Student: The target is a gastropod glutathione transferase, with this sequence: MTNITLEDIVLPGTVSIFAALQLTRIAKKVGVMRGKFKIAFPATTGEPTFERAFRAQQNTLEFMPIFMPCLWVSGIFFHPVPSALAGVVYLYSRHRYFEGYIKSVEDRLPGFKLGVRCLMVMLFMSSCGLSTTLLRRYADIDIAQTFWQIVEKYLPSK

Its site is mostly helical and hydrophobic, with some charged residues. The starting minibinder is: RAELIIALVVLALSDDEDVAEAAIEALEQIAKEGDDEDFYFLLFALFLAQQNPKPPPSNYYEIYIKFFVARFSDDDDDDRRRRR

Predicted starting complex, target first:
């Protein structure tokens, strides 16, 4: 692992704060819609547009415990820049998901699919970072060194 | 295809700026037009290159930014084309 400074992990940290702000804005929008459609607490039904907005909020909350570990593990053990980039695209995907779900059930899909792609990329990066770190630290196996020894055999340096 | 990606990653880390820039542009095109396997392999190769004992150039931030912008800037267009 190259030397990643504590300042480098500010990128996943910033994305985390933007994620929190996004959730706050979504909750506010759902609250405004509850007032507009006169949906009494604790009801979660009563108007189809409110129901879609509430379900979009609920799904976004349910995915947060998946997103946050993926963001931080990939940011720490892979690299903070691609982790934060995937995270920003994920937050954009959730904006599209929420705004699309308000319009129709079908319009939620482009945002949802993009979000899943972002999570898959972060999971891949997390797996790479964790597996190489664990092998190096606890088994004295350096996959990166082995990989480059093989590559140099097929790429002449002279 | 994998051999090409590996060779381009090694060249992107070259001390020759013209070679490195040409390699980065080729990788950018692969990130934009390749399938998910190409993109994952590109990320994996770059990750391993970061851990090379020889010091890599400080441009990793720029390389990652270029690759992610290339990959995700046209994502919606692909979905629309498949649906049309």
């Amino acid at each position: 692992m190259t030397n990643i400074t504590l300042e480098d992990i500010v990128l996943p940290g910033t994305v985390s704060i933007f994620a929190a702000l996004q959730l706050t804005r979504i909750a506010k929008k759902v609250g405004v819609m509850r007032g507009k459609f006169k949906i009494a607490f604790p009801a979660t039904t009563g108007e189809p547009t409110f129901e879609r907005a509430f379900r979009a909020q609920q799904n976004t909350l349910e995915f947060m415990p998946i997103f946050m570990p993926c963001l931080w593990v990939s940011g720490i053990f892979f690299h903070p820049v691609p982790s934060a980039l995937a995270g920003v695209v994920y937050l954009y995907s959730r904006h599209r998901y929420f705004e699309g779900y308000i319009k129709s059930v079908e319009d939620r899909l482009p945002g949802f699919k993009l979000g899943v792609r972002c999570l898959m990329v972060m999971l891949f990066m997390s797996s790479c970072g964790l597996s190489t770190t664990l092998l190096r630290r606890y088994a004295d196996i350096d996959i990166a060194q082995t990989f480059w020894q093989i590559v140099e055999k097929y790429l002449p340096s002279k | 295809r994998a051999e090409l990606i590996i060779a381009l990653v090694v060249l992107a880390l070259s001390d020759d700026e013209d070679v490195a820039e040409a390699a980065i542009e080729a990788l950018e095109q692969i990130a934009k037009e390749g399938d998910d396997e190409d993109f994952y392999f590109l990320l994996f190769a770059l990750f391993l290159a970061q851990q090379n004992p020889k010091p890599p150039p400080s441009n990793y931030y720029e390389i990652y930014i270029k690759f992610f912008v290339a990959r995700f800037s046209d994502d919606d267009d692909d979905d629309r084309r498949r649906r049309r």

Tutor: Every structure and effect here is computed, with outcomes resting on how a prediction rates the interface. Swapped residues are the binder's, and their partners are the target's. Each trial faces the incumbent, the best design so far.

Student: Trial 1 changes phenylalanine 39 to aspartate, leucine 48 to phenylalanine, glutamine 51 to asparagine and isoleucine 65 to leucine. Phe39 touches Val121, Leu48 meets Ala144 and Phe147, Gln51 hydrogen-bonds to Arg136, and Ile65 grazes Val81.

Tutor: It comes out far behind in the prediction, without a reliable placement. Putting charge against Val121 may contribute.

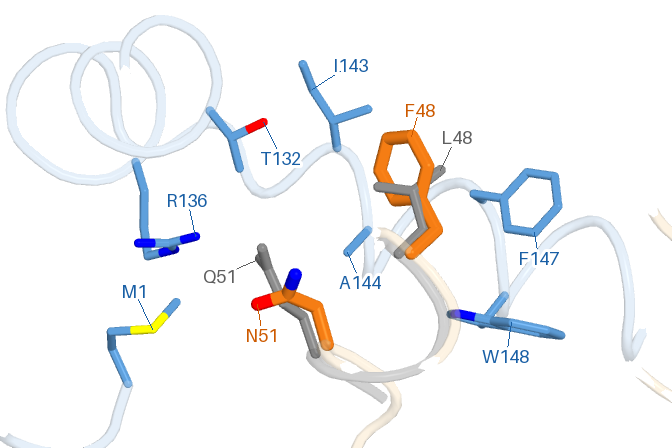
Leucine 48 to phenylalanine and glutamine 51 to asparagine near Arg136 and Phe147, with old side chains gray, new ones orange and target residues blue. Dashes in these pictures mark polar contacts in a single prediction; the text follows the consensus of the predictions, so the two can differ.

Student: Trial 2 takes proline 55 to isoleucine, aspartate 75 to leucine and arginine 83 to histidine. Only Asp75 has a steady partner, salt-bridging Arg117.

Tutor: This is a better predicted binder and becomes the incumbent. Ile55 reaches Trp148, while Leu75 meets Tyr92 and Leu114. Added hydrophobic contact may outweigh the lost bridge.

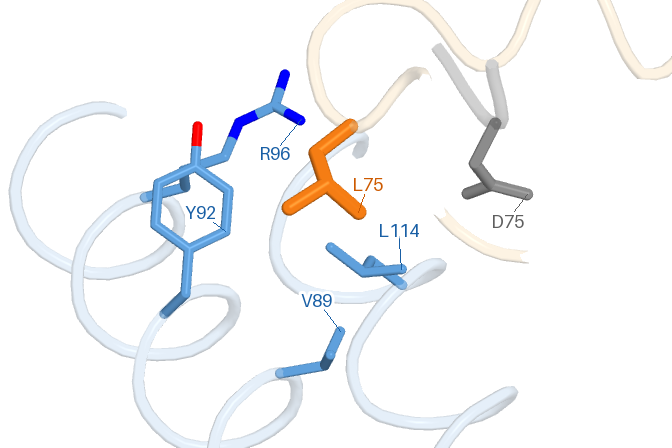
Aspartate 75 to leucine near Tyr92 and Leu114, the old binder overlaid on the new pose.

Student: Trial 3 has glutamine 29 to glutamate, tyrosine 40 to phenylalanine and tyrosine 61 to glutamate. Gln29 has no partner, Tyr40 touches Val121 and Phe124, and Tyr61 touches His79 and Val81.

Tutor: The swaps come out ahead in the prediction and stay. Phe40 keeps both partners and Glu61 keeps Val81. Shedding a hydroxyl may suit the nonpolar patch.

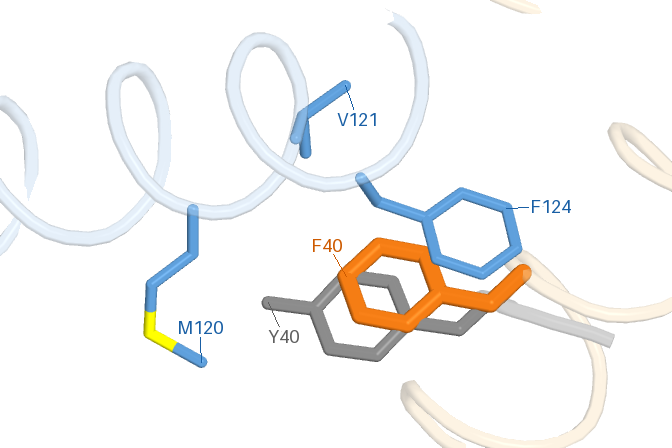
Tyrosine 40 to phenylalanine beside Val121 and Phe124.

Student: Trial 4 brings isoleucine 6 to valine, isoleucine 63 to valine, lysine 66 to arginine and phenylalanine 68 to methionine. Ile6 touches Phe147 and Val151; Phe68 touches Pro82, Leu85, Val121 and Met125.

Tutor: The result is expected to be a stronger binder and takes over. Val6 keeps only Phe147, and Met68 only Pro82, but binder Leu43 gains Phe78 and Phe124, so repacking may help.

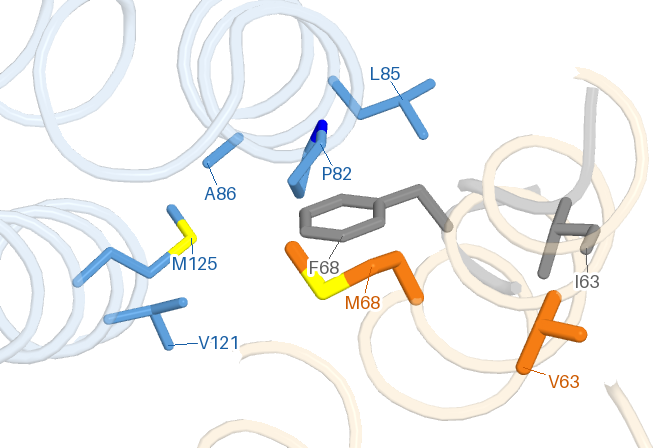
Phenylalanine 68 to methionine and isoleucine 63 to valine, with Pro82 and Leu85.

Student: Trial 5 tries phenylalanine 40 to methionine, leucine 43 to isoleucine, phenylalanine 47 to lysine and alanine 49 to isoleucine. Phe40 and Leu43 share Phe124, Phe47 touches Phe78, Cys128, Gly129 and Thr132, and Ala49 meets Trp148.

Tutor: They are predicted to be strongly deleterious. Ile43 loses Phe124, and Lys47 keeps only Phe78. A charged chain probably fills the ring's pocket poorly.

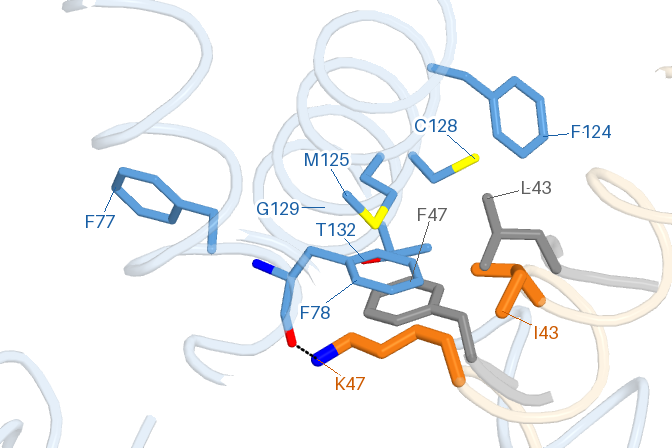
Phenylalanine 47 to lysine and leucine 43 to isoleucine near Phe78 and Cys128.

Student: Trial 6 makes alanine 45 to phenylalanine, phenylalanine 47 to methionine and tyrosine 60 to phenylalanine. Ala45 grazes Phe147, Phe47 occupies its pocket, and Tyr60 touches His79.

Tutor: That is a poorer predicted binder. Phe45 settles against Phe147, but Met47 loses Gly129 and Phe60 loses His79; either loss could matter.

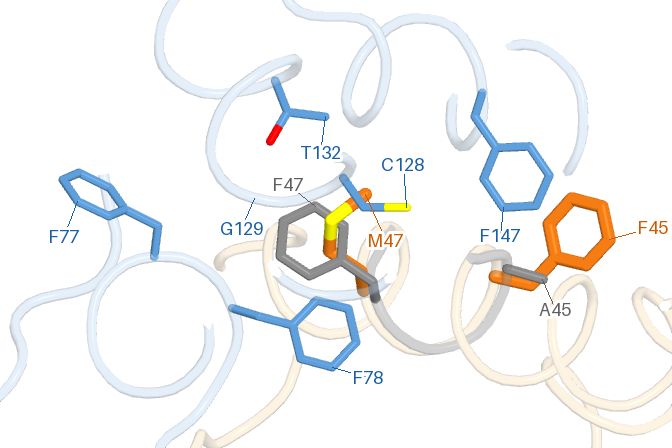
Phenylalanine 47 to methionine and alanine 45 to phenylalanine near Gly129 and Phe147.

Student: Trial 7 combines leucine 48 to valine, glutamate 61 to tyrosine, tyrosine 64 to aspartate and histidine 83 to leucine. Leu48 touches Ile143, Ala144 and Phe147, Glu61 and Tyr64 share His79, and His83 now hydrogen-bonds to Lys113.

Tutor: It falls far behind in the prediction, and its position is uncertain. Shortening binder residues 48 and 64 may strip away useful packing.

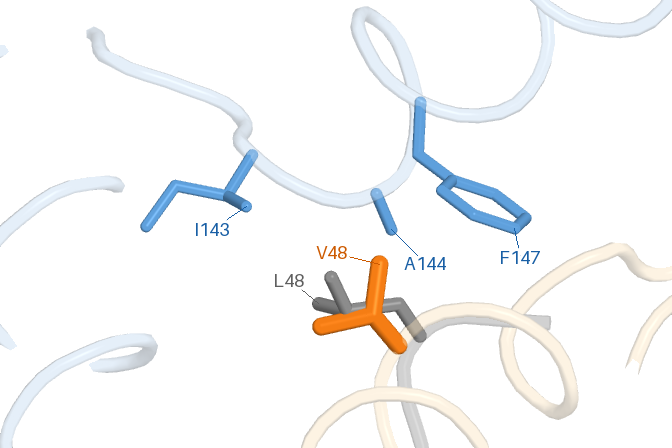
Leucine 48 to valine beside Ile143, Ala144 and Phe147.

Student: Trial 8 takes alanine 45 to serine, phenylalanine 47 to methionine and aspartate 79 to glutamate. Ala45 skims Phe147, Phe47 lies by Gly129, and binder Asp79 salt-bridges Arg117.

Tutor: A much weaker binder is expected. Met47 again misses Gly129, and Glu79 drops the bridge. Both plausibly contribute.

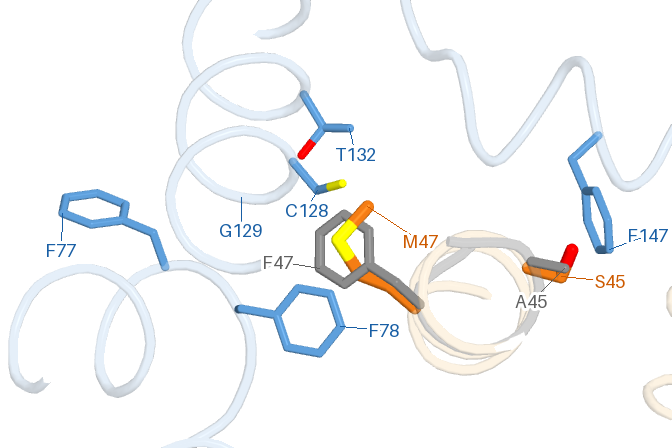
Phenylalanine 47 to methionine and alanine 45 to serine near Gly129 and Phe147.

Student: Trial 9 has phenylalanine 40 to leucine, phenylalanine 47 to tyrosine, aspartate 76 to glutamine and aspartate 79 to asparagine. The rings touch Val121 and Cys128 respectively, and the aspartates pair with Arg96 and Arg117.

Tutor: The set is predicted to be deleterious. Tyr47 hydrogen-bonds to Phe77's backbone, but all four of those contacts go, probably costing more.

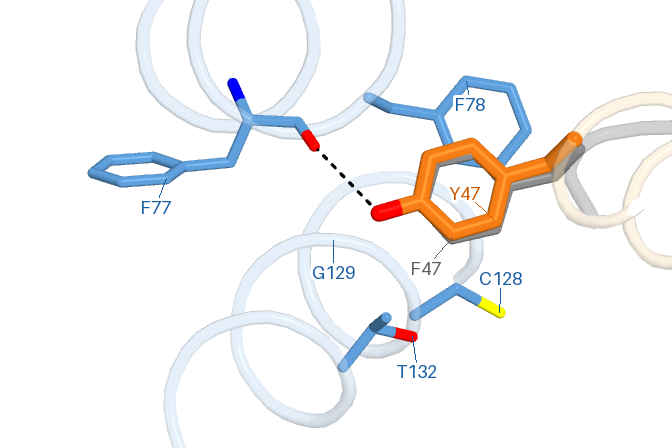
Phenylalanine 47 to tyrosine near Phe77 and Cys128.

Student: Trial 10 changes leucine 43 to alanine, tyrosine 64 to phenylalanine and histidine 83 to tyrosine. Leu43 touches Phe78, Phe124 and Met125; Tyr64 touches Phe78, His79 and Pro82; His83 bonds to Lys113.

Tutor: This is a far poorer predicted binder. Phe64 keeps its partners, Tyr83 loses Lys113, and Ala43 hardly reaches the target, likely leaving a cavity.

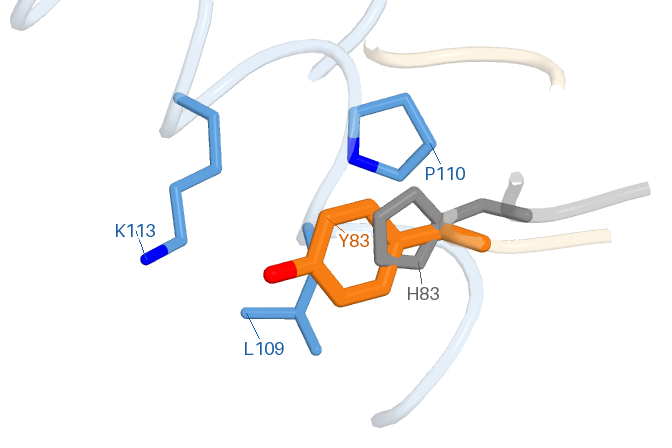
Histidine 83 to tyrosine near Pro110 and Lys113.

Student: Trial 11 brings leucine 43 to arginine, phenylalanine 44 to lysine, isoleucine 55 to tryptophan and methionine 68 to leucine. Leu43 and Phe44 share Phe124, Ile55 touches Trp148, and Met68 touches Pro82.

Tutor: It lands far behind in the prediction, with no dependable arrangement. Burying two positive charges against hydrophobic surface is the likeliest problem.

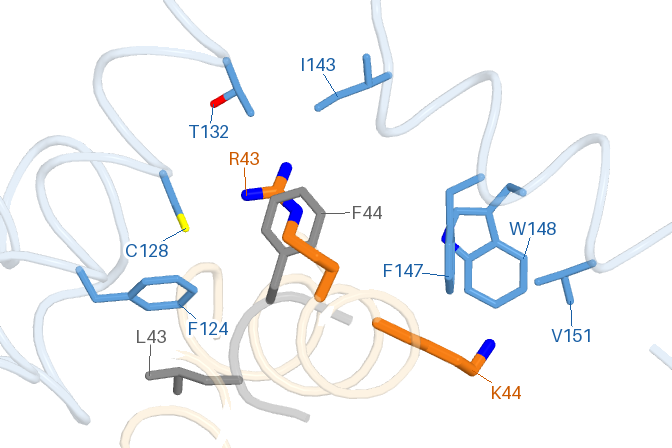
Leucine 43 to arginine and phenylalanine 44 to lysine near Phe124 and Cys128, overlaid on the earlier pose.

Student: Trial 12 tries phenylalanine 47 to tryptophan, methionine 68 to phenylalanine, leucine 75 to aspartate and histidine 83 to arginine. The old residues touch Phe78, Pro82, Arg117 and Lys113, respectively.

Tutor: It is expected to be a much weaker binder. Trp47 keeps the pocket contacts, but Arg83 loses its partners and binder Leu43 loses Phe78 and Phe124. Bulkier rings may crowd the interface.

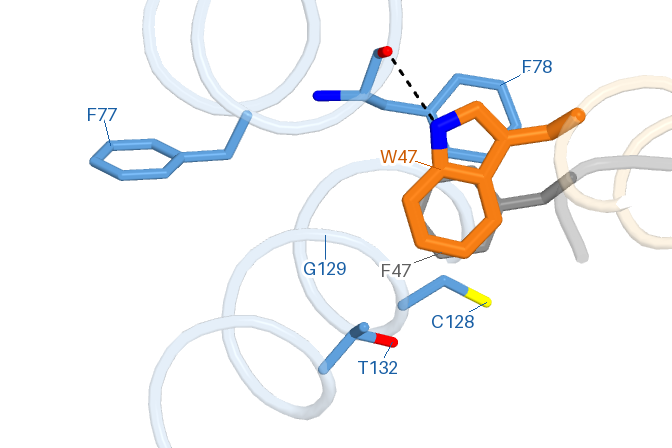
Phenylalanine 47 to tryptophan near Phe78 and Thr132.

Student: Trial 13 makes arginine 1 to serine, isoleucine 24 to asparagine, alanine 26 to glycine and aspartate 35 to glycine. None steadily touches the target.

Tutor: They are predicted to be beneficial, giving a new incumbent. They still lack partners, though binder Met68 and Val69 gain Leu85. The contacts offer no direct explanation.

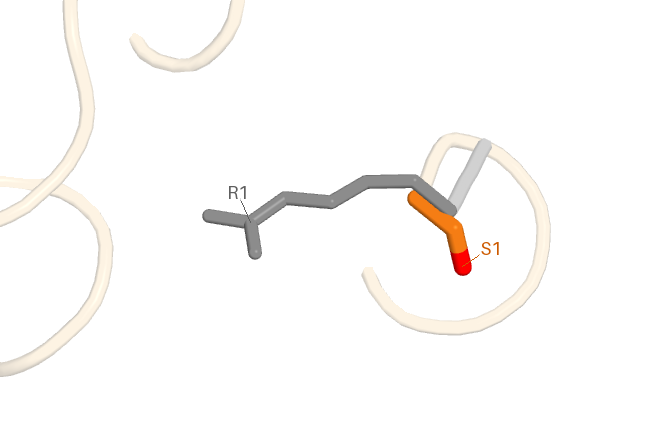
Arginine 1 to serine, with no target residue close enough to draw.

Student: Trial 14 combines leucine 43 to phenylalanine, glutamine 50 to arginine, isoleucine 65 to methionine and methionine 68 to glutamine. Leu43 touches Met125, Gln50 hydrogen-bonds to Phe78's backbone, Ile65 meets Val81, and Met68 meets Leu85.

Tutor: It comes out far behind in the prediction, lacking a trustworthy pose. Extra bulk at binder position 43 or polarity at 68 could be responsible.

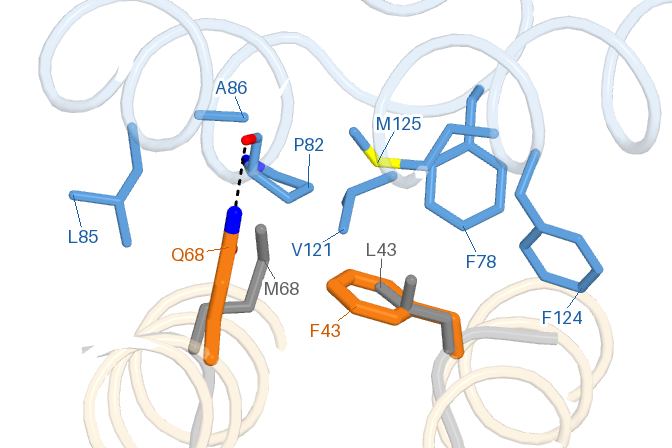
Leucine 43 to phenylalanine and methionine 68 to glutamine near Leu85 and Met125.

Student: Trial 15 takes serine 14 to threonine, leucine 46 to alanine and asparagine 59 to histidine, all without steady partners.

Tutor: These are predicted to be neutral and are not kept. The replacements also stay off the target, which probably explains it.

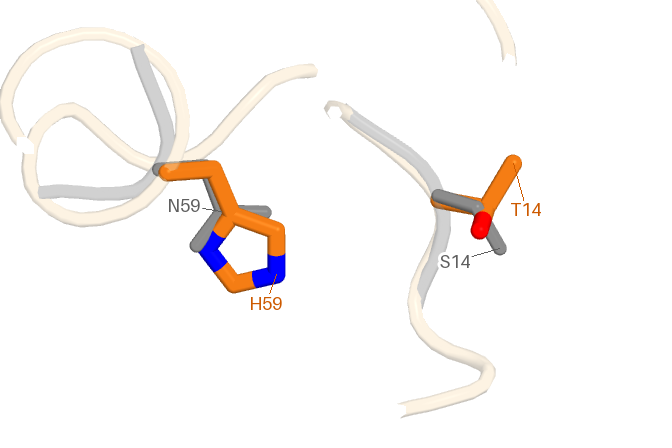
Serine 14 to threonine and asparagine 59 to histidine, with no target residue nearby.

Student: Trial 16 has phenylalanine 47 to tyrosine, asparagine 52 to leucine, tyrosine 60 to threonine and aspartate 76 to tryptophan. The originals meet Phe78, Trp148, His79 and Arg96, respectively.

Tutor: The variant is a poorer predicted binder. Tyr47 holds the pocket, but Thr60 only brushes His79 and Trp76 cannot salt-bridge Arg96, both possible costs.

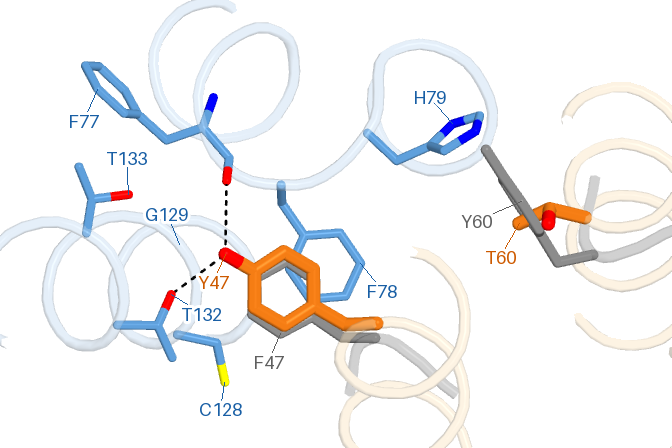
Phenylalanine 47 to tyrosine and tyrosine 60 to threonine near Phe77 and His79.

Student: Trial 17 changes valine 6 to glutamate, phenylalanine 40 to methionine and alanine 49 to methionine. Val6 touches Phe147, Phe40 touches Phe124, and Ala49's backbone hydrogen-bonds to Trp148.

Tutor: A weaker binder is expected. Met49 gains Val151 but loses that bond, and Glu6 sets a charge against Phe147. Either may hurt.

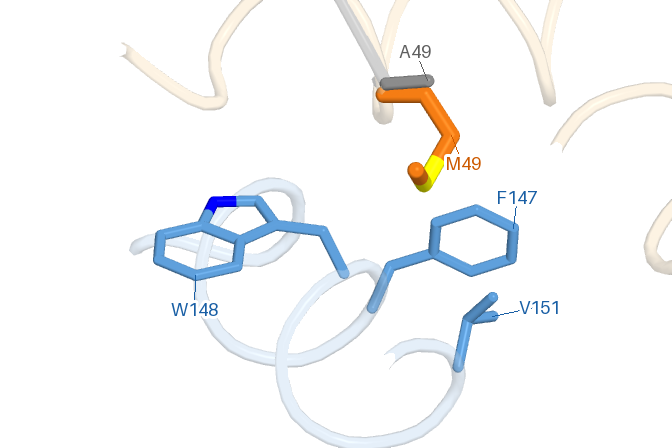
Alanine 49 to methionine beside Phe147, Trp148 and Val151.

Student: Trial 18 brings glycine 26 to alanine, leucine 75 to aspartate and histidine 83 to arginine. Gly26 has no partner, Leu75 touches Arg117, and His83 now hydrogen-bonds to Asp107.

Tutor: It comes out level in the prediction, so the incumbent stays. Asp75 grazes Arg117, and Arg83 approaches the like-charged Arg96. This end seems tolerant, hinting that trial 12 suffered more from its rings.

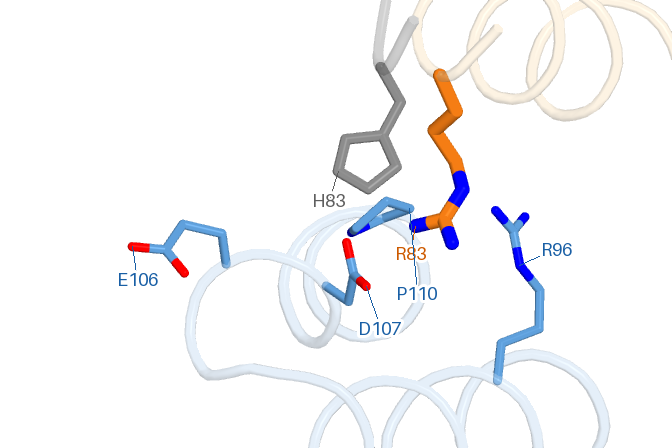
Histidine 83 to arginine near Arg96 and Asp107.

Student: Which design is best overall?

Tutor: Trial 13's, which also carries the swaps from trials 2, 3 and 4. It is a far better predicted binder than the start: SAELIVALVVLALSDDEDVAEAANEGLEEIAKEGGDEDFFFLLFALFLAQQNPKIPPSNYEEVYIRFMVARFSDLDDDDRRRHR

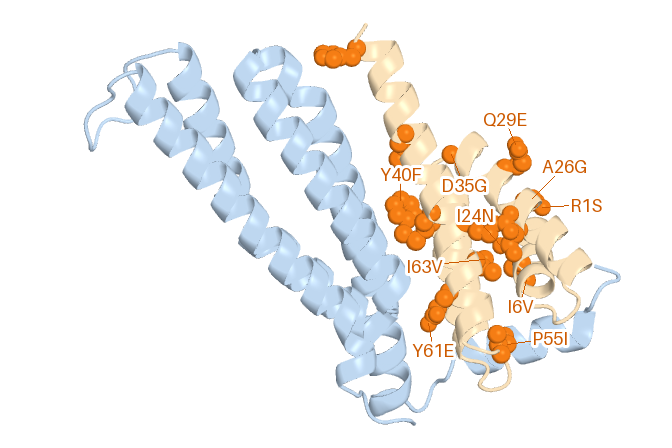
The final complex, target pale blue and binder pale orange, with changed side chains as orange spheres.

Student: What does this target want?

Tutor: Swaps came in groups, so individual roles are inferred. The predictions favor a hydrophobic third helix in the binder: phenylalanines at 39, 40 and 44 along target Val121 and Phe124, Leu43 against Met125, Phe47 between Phe78 and Thr132, and Leu48 and a small Ala49 by Phe147.

Around that, they favor binder Ile55 on Trp148, tyrosines 60 and 64 by His79, Met68 and Phe72 along the helix bearing Leu85 and Val89, and aspartates 76 and 79 facing Arg96 and Arg117. They disfavor charge in the hydrophobic center, resizing binder residues 43, 47 or 48, and giving up those salt bridges.